User: The target is 2-succinyl-6-hydroxy-2,4-cyclohexadiene-1-carboxylate synthase from Microbacterium.

Target sequence: MPSVPALLARSIPLAAAVSPTLAGDIAYRLFFTTSPRMRVSEADAPTHADARRGRLTVRSHEVVTYEWGTGPHTALLLHGWRGRASQFAPLVRELRSEGFRVIAFDAPAHGSSSGRSTDIRDWIDAAEQLQAEHGPFVVIVGHSFGALAALTAARSTVPVPAVAVIAGAAAPDAFLAQFATDLHLDAATTARLSERFRRRLHMDQSAVTARYDAVKRPLPADTALLVVHDRGDRRMPDHDSLRLHDAHGARSRLVRTEGQGHTRVLSADATLDAVIALTASPHVR

Starting minibinder: MKVTKKQIQLVLAFAVAVLVYNNDDDDLDDDKVLDVYNKVMEASKSEEKFKEYLKYLTKEFEKKQQ

Here is the predicted structure of the unmutated complex.
């Protein structure tokens, strides 16, 4: 039995021979595919196993949460698409050593959580519920797609004094564009994919921009921003992170790493040191 | 005489496209895609069934074009 992602990916070029609408609809389904689920790596397993596990209900899905430490200041960590909370193990250890309580979760259809599909609204819903349960966070850290969720939550219902975005982007358009590049989609197929994305959220482009674009609608003026991106990241090029940093001016710090790529950047010393430094700023404490 | 591997691949791509095109919302799950795969593979056991399935897919696609 072939995998669903493989069936979808192989179908796009053949469907495009018929019409860009068919190809775009398959690309849309593949864009929102969460399978296969990421496993906990050997390096991350000890930290992951040490977590106190909890549960939330997000829409109709059981979301598994993870908590470390007991300090008075709480950090929230948001993983990316097809990722999981365990990827933050190095950062969890650093934050714990600084006395923070650290909270993360596996989004629906990811990690140990239930469900077969999800979108950015579920990350935000989970963040809102965790804020209600644990009180305000002092920092939200987002990786990749989780960075988009962190920026969106912080601009709306989950106010925090600091946001760190790692290997991320400022708006959904960057993720859609990179997906189209990776699959070599033509312009017509890409246009259909983008239309389906907007329809899923029940938004026109103006509404998507107002809700999800952190360059056009920046973080509140009193929220500090850390932007971390590896120069050689092939999954998400750093151009959108540079735009995000520039849009936030003096309240933003940009840290660019080299040789780490999209995922190993999470364990890079420069990343860990920058996040810890962010938590020591007057805005956080 | 027999449905070729190439024919199966083309009809499968079309069947997946029709499924996705006809399901406009968040509830299209992996099980529905796998069900389409299984239907194509079952239909491919006979040229007659395969042609009938292709006619069915074409009708389904044409409904949404209207």
């Amino acid at each position: 039995m072939p995998s669903v992602p493989a069936l979808l990916a192989r179908s796009i070029p053949l469907a495009a021979a018929v019409s860009p609408t068919l190809a775009g609809d398959i690309a849309y389904r593949l864009f929102f595919t969460t399978s296969p689920r990421m496993r906990v790596s050997e390096a991350d397993a000890p930290t992951h196993a040490d977590a106190r596990r909890g549960r939330l209900t997000v829409r109709s899905h059981e979301v598994v949460t993870y908590e470390w430490g007991t300090g008075p200041h709480t950090a929230l960590l948001l993983h990316g698409w097809r990722g999981r909370a365990s990827q933050f193990a190095p950062l969890v250890r650093e934050l714990r050593s600084e006395g923070f309580r650290v909270i993360a979760f596996d989004a629906p259809a990811h990690g140990s959580s239930s469900g077969r599909s999800t979108d950015i609204r579920d990350w935000i819903d989970a963040a809102e519920q965790l804020q209600a349960e644990h009180g305000p966070f002092v920092v939200i850290v987002g990786h990749s797609f989780g960075a988009l969720a962190a920026l969106t939550a912080a601009r709306s219902t989950v106010p925090v004094p600091a946001v760190a975005v790692i290997a991320g982007a400022a708006a959904p358009d960057a993720f859609l564009a990179q997906f189209a590049t990776d699959l070599h989609l033509d312009a017509a197929t890409t246009a259909r994919l983008s239309e389906r994305f907007r329809r899923r959220l029940h938004m026109d482009q103006s509404a998507v921009t107002a809700r999800y674009d952190a360059v056009k609608r920046p973080l509140p003026a009193d929220t500090a921003l850390l932007v971390v991106h590896d120069r050689g990241d092939r999954r998400m090029p750093d151009h959108d992170s540079l735009r995000l940093h520039d849009a936030h001016g003096a309240r933003s710090r940009l840290v660019r790493t080299e040789g780490q790529g999209h995922t190993r950047v999470l364990s890079a010393d420069a990343t860990l040191d920058a996040v810890i430094a962010l938590t020591a700023s007057p805005h956080v404490r | 005489m027999k449905v070729t591997k190439k024919q199966i691949q083309l009809v499968l791509a079309f069947a997946v496209a029709v499924l996705v095109y006809n399901n406009d919302d968040d509830d299209l799950d992996d099980d529905k895609v796998l069900d389409v795969y299984n239907k194509v593979m079952e239909a491919s056991k006979s040229e007659e069934k395969f042609k009938e399935y292709l006619k069915y897919l074409t009708k389904e696609f044409e409904k949404k074009q209207q």

Expert: All structures and outcomes here are computed predictions, not experimental measurements.

User: Binder Asn23, in a loop, grazes target Arg196. Rank p.Asn23His against the starting baseline: which binds more strongly?

Expert: Neither; they are predicted to be equivalent, so Asn23 stays. Histidine finds no lasting partner on the target, which suggests that the original contact contributes little.

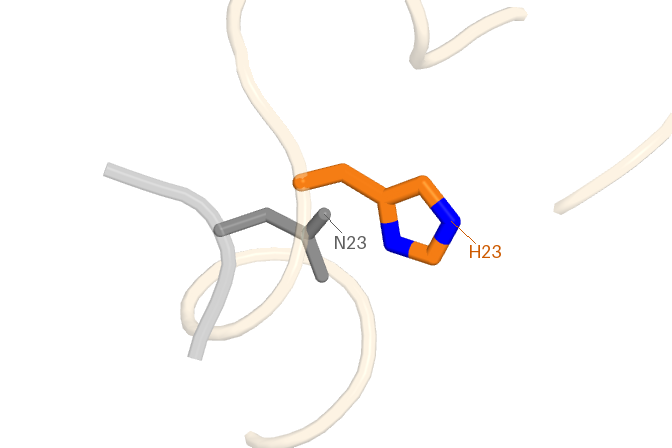
The p.Asn23His site, with the old side chain gray and the new one orange; target residues, blue in close-ups, are too distant to appear here. In every panel, a dashed line is a polar contact in that particular model; the description keeps to bonds found in a majority of the models.

User: Binder Asp29, also in the loop, forms a salt bridge with target Arg116. True or false: p.Asp29Gln would favor binding.

Expert: False; predicted binding is unaffected, and the baseline stands. Glutamine still rests against Arg116 without the charge pairing, so this salt bridge seems dispensable.

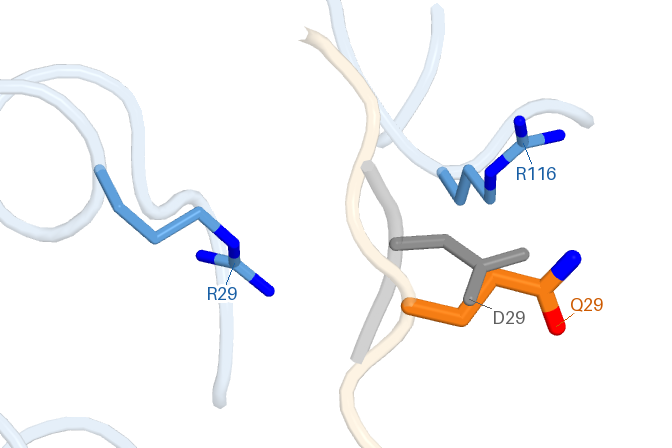
The p.Asp29Gln substitution with target Arg29 and Arg116.

User: Ala13, in the binder's first helix, lies against target Ser11 and Leu14. Is p.Ala13Thr a gain-of-affinity substitution?

Expert: No, computed affinity is unchanged, and Ala13 stays. Threonine keeps those neighbors and reaches target Ala15, while binder Asp26 gains a hydrogen bond to target Ser117. There appears to be room for a slightly larger residue, but no reward for it.

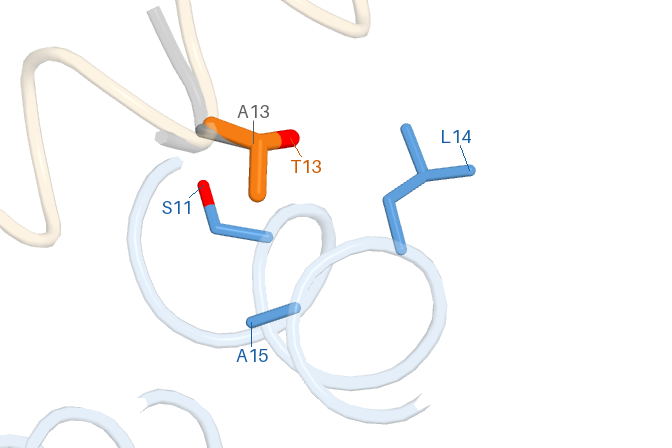
The p.Ala13Thr substitution with target Ser11, Leu14 and Ala15.

User: Binder Tyr21, in the same helix, leans on target Thr21 and Leu22. Is the p.Tyr21Ser design predicted to be the better binder?

Expert: Yes, it is predicted better and becomes the baseline. Serine only brushes target Leu22 and Asp25, so added packing does not explain the gain. A small polar group may suit the surroundings of the acidic Asp25 better than a bulky ring does.

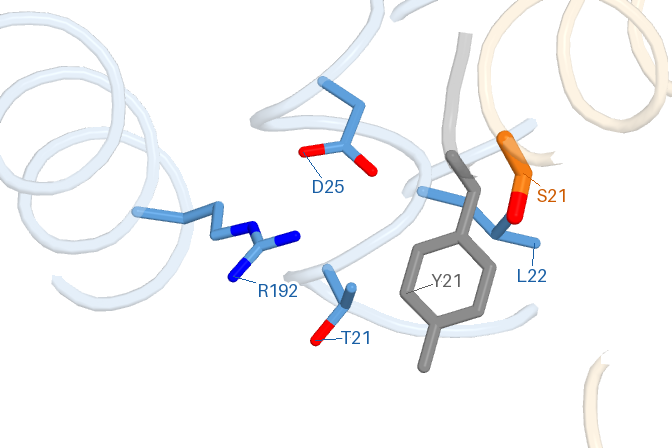
The p.Tyr21Ser substitution with target Thr21, Leu22, Asp25 and Arg192.

User: Tyr37, in the binder's second helix, sits against target Pro2 and Leu7. Which binds more strongly, p.Tyr37Ser or the baseline?

Expert: The baseline, according to the predictions. Serine scarcely reaches Leu7, and binder Leu34 loses its contact with target Met1. The ring probably covers a nonpolar patch near the target's N-terminus that serine is too short to span.

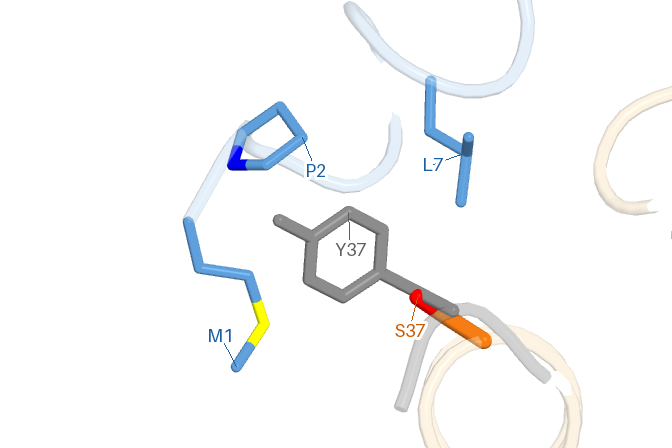
The p.Tyr37Ser substitution with target Met1, Pro2 and Leu7.

User: Binder Asp30, in the second helix, touches target Val4 and hydrogen-bonds to target Ser35. True or false: p.Asp30Ser would favor binding.

Expert: False; modelled binding is about the same, so Asp30 stays. Serine keeps the Val4 contact but loses the hydrogen bond. In the binder's loop, Asp26 gains contact with target Tyr28 and a salt bridge to target Arg196, and Asp27 hydrogen-bonds to target Ser117. Meanwhile, binder Val16 and Leu34 part from target Ile26 and Met1, respectively. These changes may offset one another.

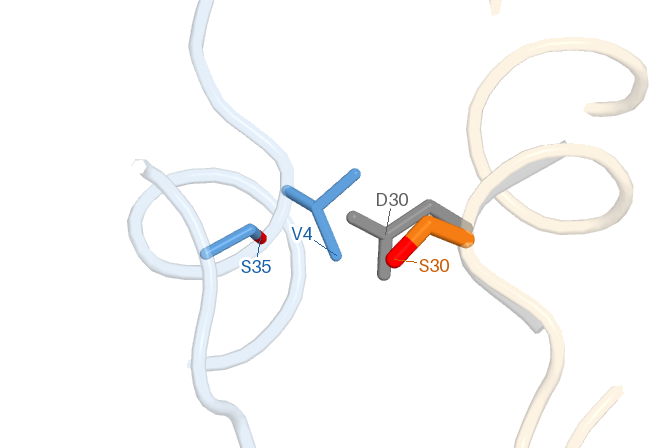
The p.Asp30Ser substitution with target Val4 and Ser35.

User: At that same aspartate, beside target Val4 and Ser35, does p.Asp30Trp raise affinity?

Expert: No, it reduces predicted affinity and is set aside. The design cannot be placed reliably on the target, so its contacts are uncertain. Since serine is tolerated, tryptophan may simply be too large for this spot.

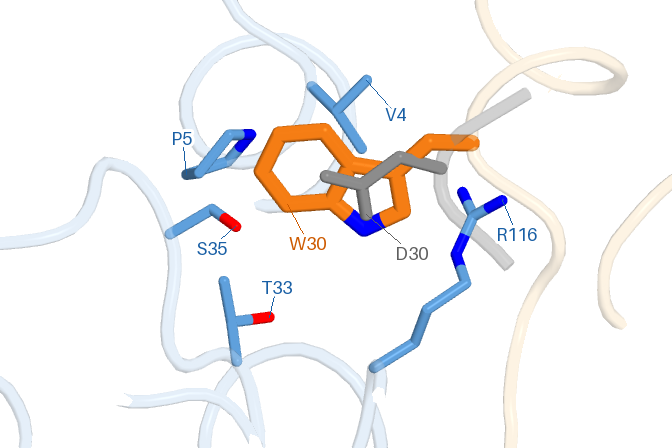
The p.Asp30Trp substitution with target Val4, Pro5, Thr33, Ser35 and Arg116.

User: Binder Asn38, in the second helix, just reaches target Met1. Is p.Asn38Val predicted to make a better binder?

Expert: No, it is predicted comparable, and Asn38 remains. Valine settles more fully against Met1, a reasonable nonpolar pairing, but extra contact with a possibly mobile chain end may be worth little.

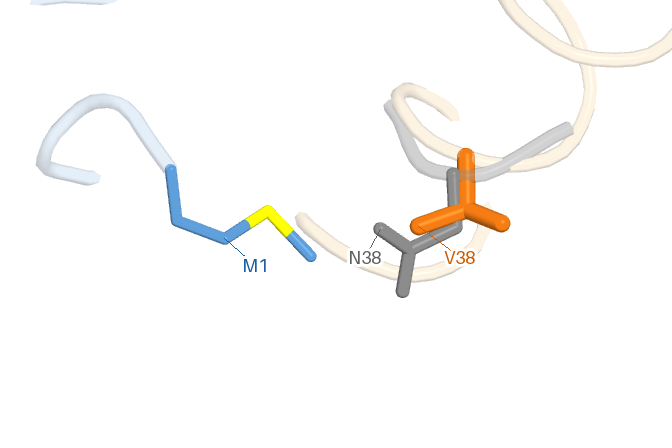
The p.Asn38Val substitution with target Met1.

User: Back at binder Tyr37, which meets target Pro2 and Leu7, how does p.Tyr37Gly rank against the baseline?

Expert: The baseline is expected to bind more strongly. Glycine makes only glancing contact with target Met1 and Leu7. As with serine, losing the ring's broad surface is the likely cost, and glycine may also loosen the helix.

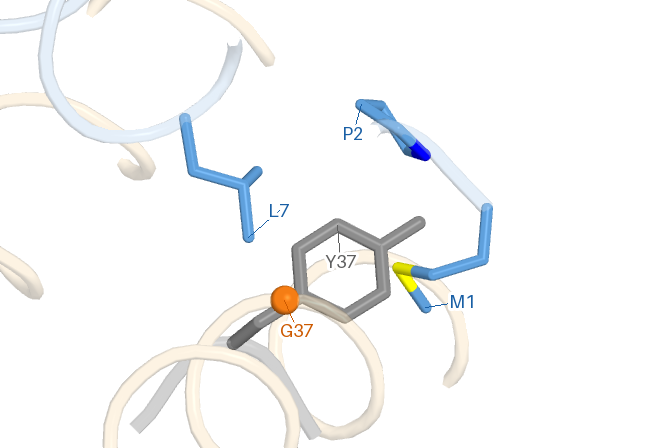
The p.Tyr37Gly substitution with target Met1, Pro2 and Leu7.

User: True or false: p.Tyr37Ile, replacing that same ring over target Pro2 and Leu7, would favor binding.

Expert: False; it is predicted to disfavor binding, so Tyr37 stays. No dependable bound arrangement emerges from which to read contacts. Taken with serine and glycine, the result suggests that being nonpolar is not enough, and that tyrosine's reach or flat shape matters.

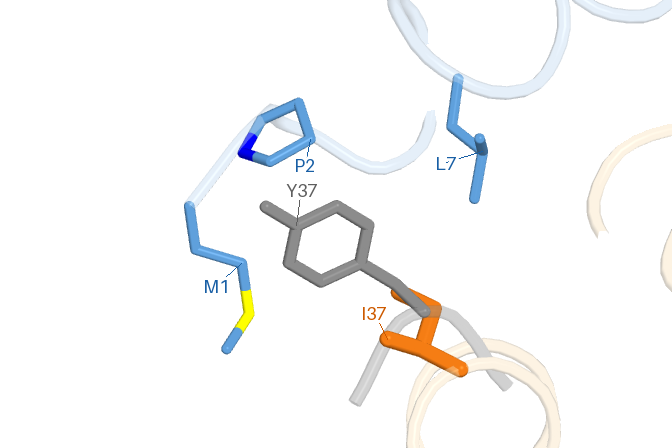
The p.Tyr37Ile substitution with target Met1, Pro2 and Leu7.

User: Lys59, in the binder's third helix, has no persistent contact with the target. Is p.Lys59Glu a gain-of-affinity substitution?

Expert: No, predicted affinity is unchanged, and the baseline holds. Glutamate also stays clear of the target, which is probably why reversing the charge makes little difference.

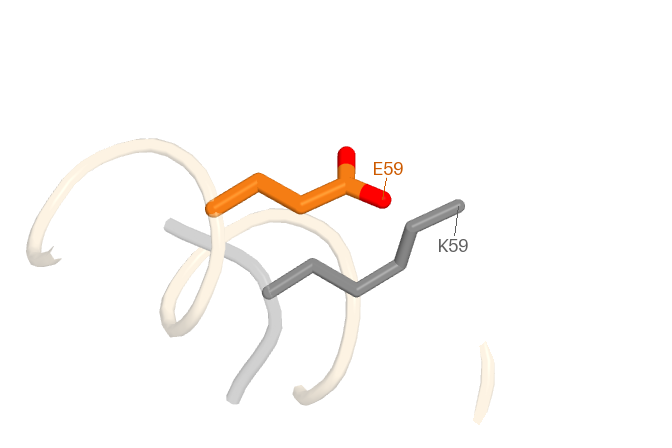
The p.Lys59Glu site, with no target residue near enough to draw.

User: Binder Val16, in the first helix, rests on target Ile26. Is the p.Val16Ile design predicted to bind better?

Expert: Yes, it is predicted better, and Ile16 joins Ser21 in the baseline. Isoleucine keeps the Ile26 contact and also reaches target Leu7. Its extra carbon plausibly fills a gap between these nonpolar side chains while preserving valine's branched shape.

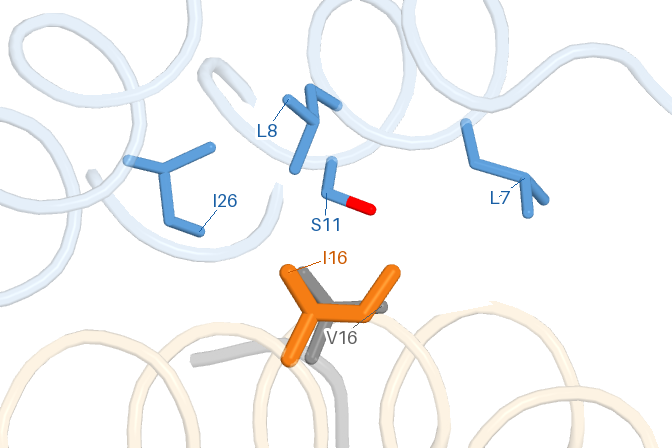
The p.Val16Ile substitution with target Leu7, Leu8, Ser11 and Ile26.

User: Binder Val33, in the second helix, contacts target Val4. Rank p.Val33Ile against the baseline.

Expert: The variant appears stronger in the predictions and is carried forward. Isoleucine holds on to Val4 and extends to target Leu8 and Arg29. It likely buries more nonpolar surface, to which the hydrocarbon stretch of an arginine can contribute.

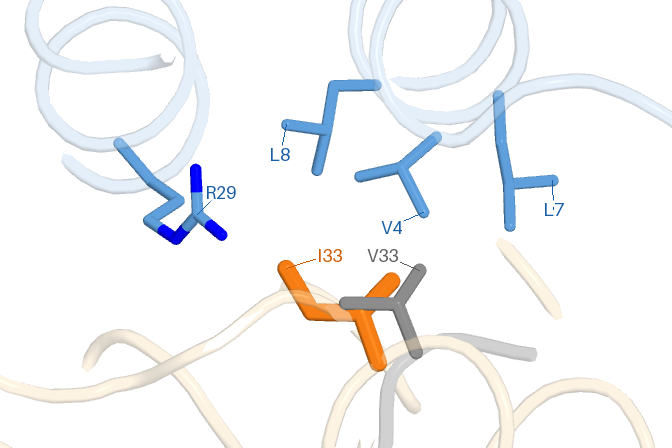
The p.Val33Ile substitution with target Val4, Leu7, Leu8 and Arg29.

User: Binder Asn38 still skims target Met1. True or false: p.Asn38Ser would favor binding.

Expert: False; computed binding is unaffected, and Asn38 is kept. Serine touches Met1 just as lightly. With asparagine, valine and serine faring alike, this position looks peripheral.

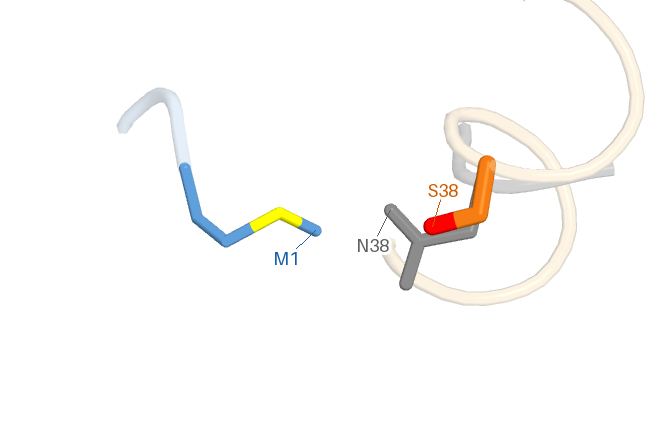
The p.Asn38Ser substitution with target Met1.

User: In the binder's loop, Asn23 remains in faint contact with target Arg196. Does p.Asn23Asp bring a gain in affinity?

Expert: No, modelled affinity is unchanged, as is the baseline. Aspartate forms no stable target contact, though binder Val20 picks up target Ile26. An opposite charge in the vicinity of Arg196 apparently does not guarantee a salt bridge.

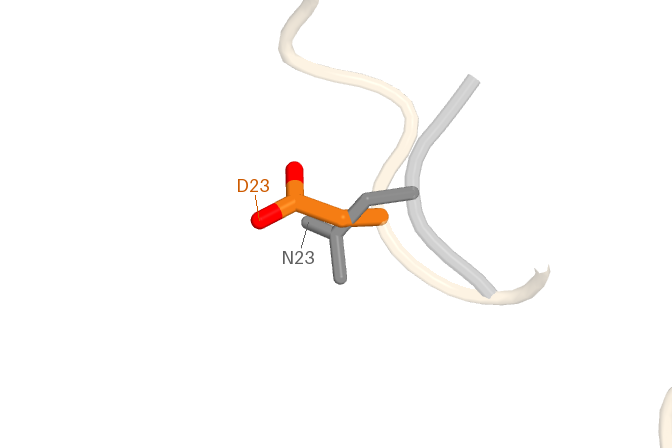
The p.Asn23Asp site, with no target residue close enough to show.

User: Binder Leu12, in the first helix, lies against target Leu7. Is the p.Leu12Tyr design predicted to be the better binder?

Expert: No, it is predicted far worse, and Leu12 stays. Tyrosine still meets Leu7, so the contacts do not explain the large drop. Its wider ring may crowd the site, or its hydroxyl may be buried without a partner.

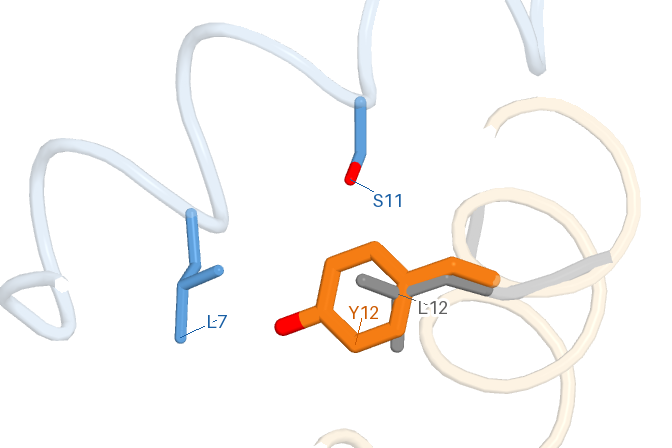
The p.Leu12Tyr substitution with target Leu7 and Ser11.

User: Binder Ala17, also in the first helix, nestles against target Leu22 and Ile26. Which binds more strongly, p.Ala17Gly or the baseline?

Expert: The variant is predicted to be stronger and becomes the baseline. Glycine only grazes those residues, but binder Phe14 gains contact with target Val18. Removing the methyl group may let the helix settle more favorably on the target, outweighing glycine's usual cost to helix stability.

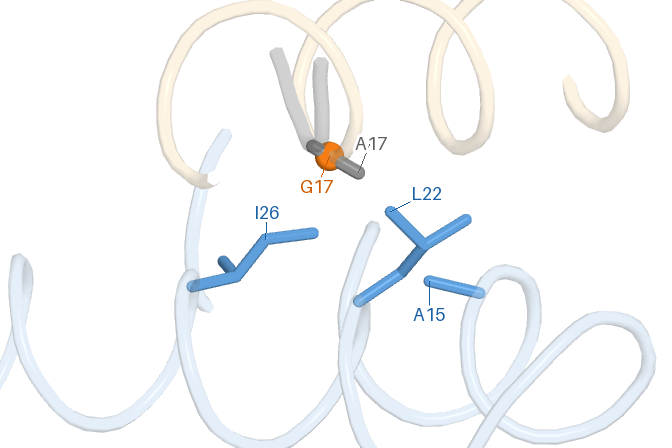
The p.Ala17Gly substitution with target Ala15, Leu22 and Ile26.

User: Which design is best overall?

Expert: The one carrying p.Val16Ile, p.Ala17Gly, p.Tyr21Ser and p.Val33Ile. It is predicted to bind far better than the start, and its interface is modelled with confidence.

Final sequence: MKVTKKQIQLVLAFAIGVLVSNNDDDDLDDDKILDVYNKVMEASKSEEKFKEYLKYLTKEFEKKQQ

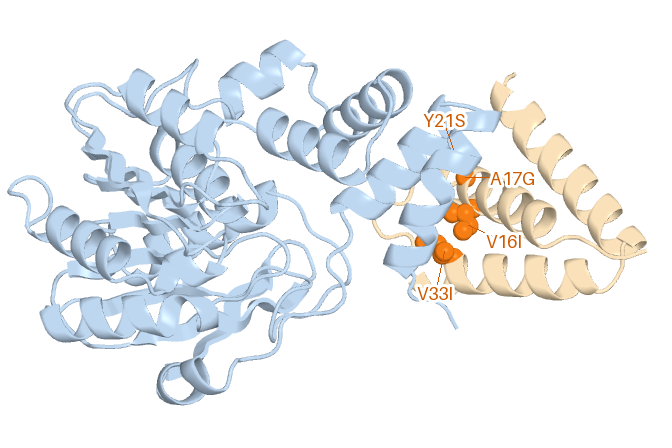
The whole final complex, with the target pale blue, the binder pale orange and the side chains that differ from the start as orange spheres.

User: What does this target want from a binder?

Expert: The predictions favor closely fitted nonpolar side chains against the target's N-terminal helices. Isoleucine is preferred to valine at binder position 16, where it spans target Leu7 and Ile26, and at 33, where it meets target Val4, Leu8 and Arg29. Binder Tyr37, over target Met1, Pro2 and Leu7, outranks every replacement tried. Binder Leu10, Phe14, Val20, Leu34 and Phe61 add further packing, though no substitution tests them.

Near target Leu22, the predictions favor small residues: glycine at binder position 17 and serine at 21, which hydrogen-bonds to target Asp25 in the final model. Binder Asp29 and Asp30 pair there with target Arg116 and Arg29, respectively, yet each accepts a neutral replacement in an earlier baseline. The changes tried at binder positions 13, 23, 38 and 59 make little difference.

The choices to avoid in the binder are serine, glycine or isoleucine at 37, tryptophan at 30 and, above all, tyrosine at 12, where the predictions favor keeping leucine against target Leu7.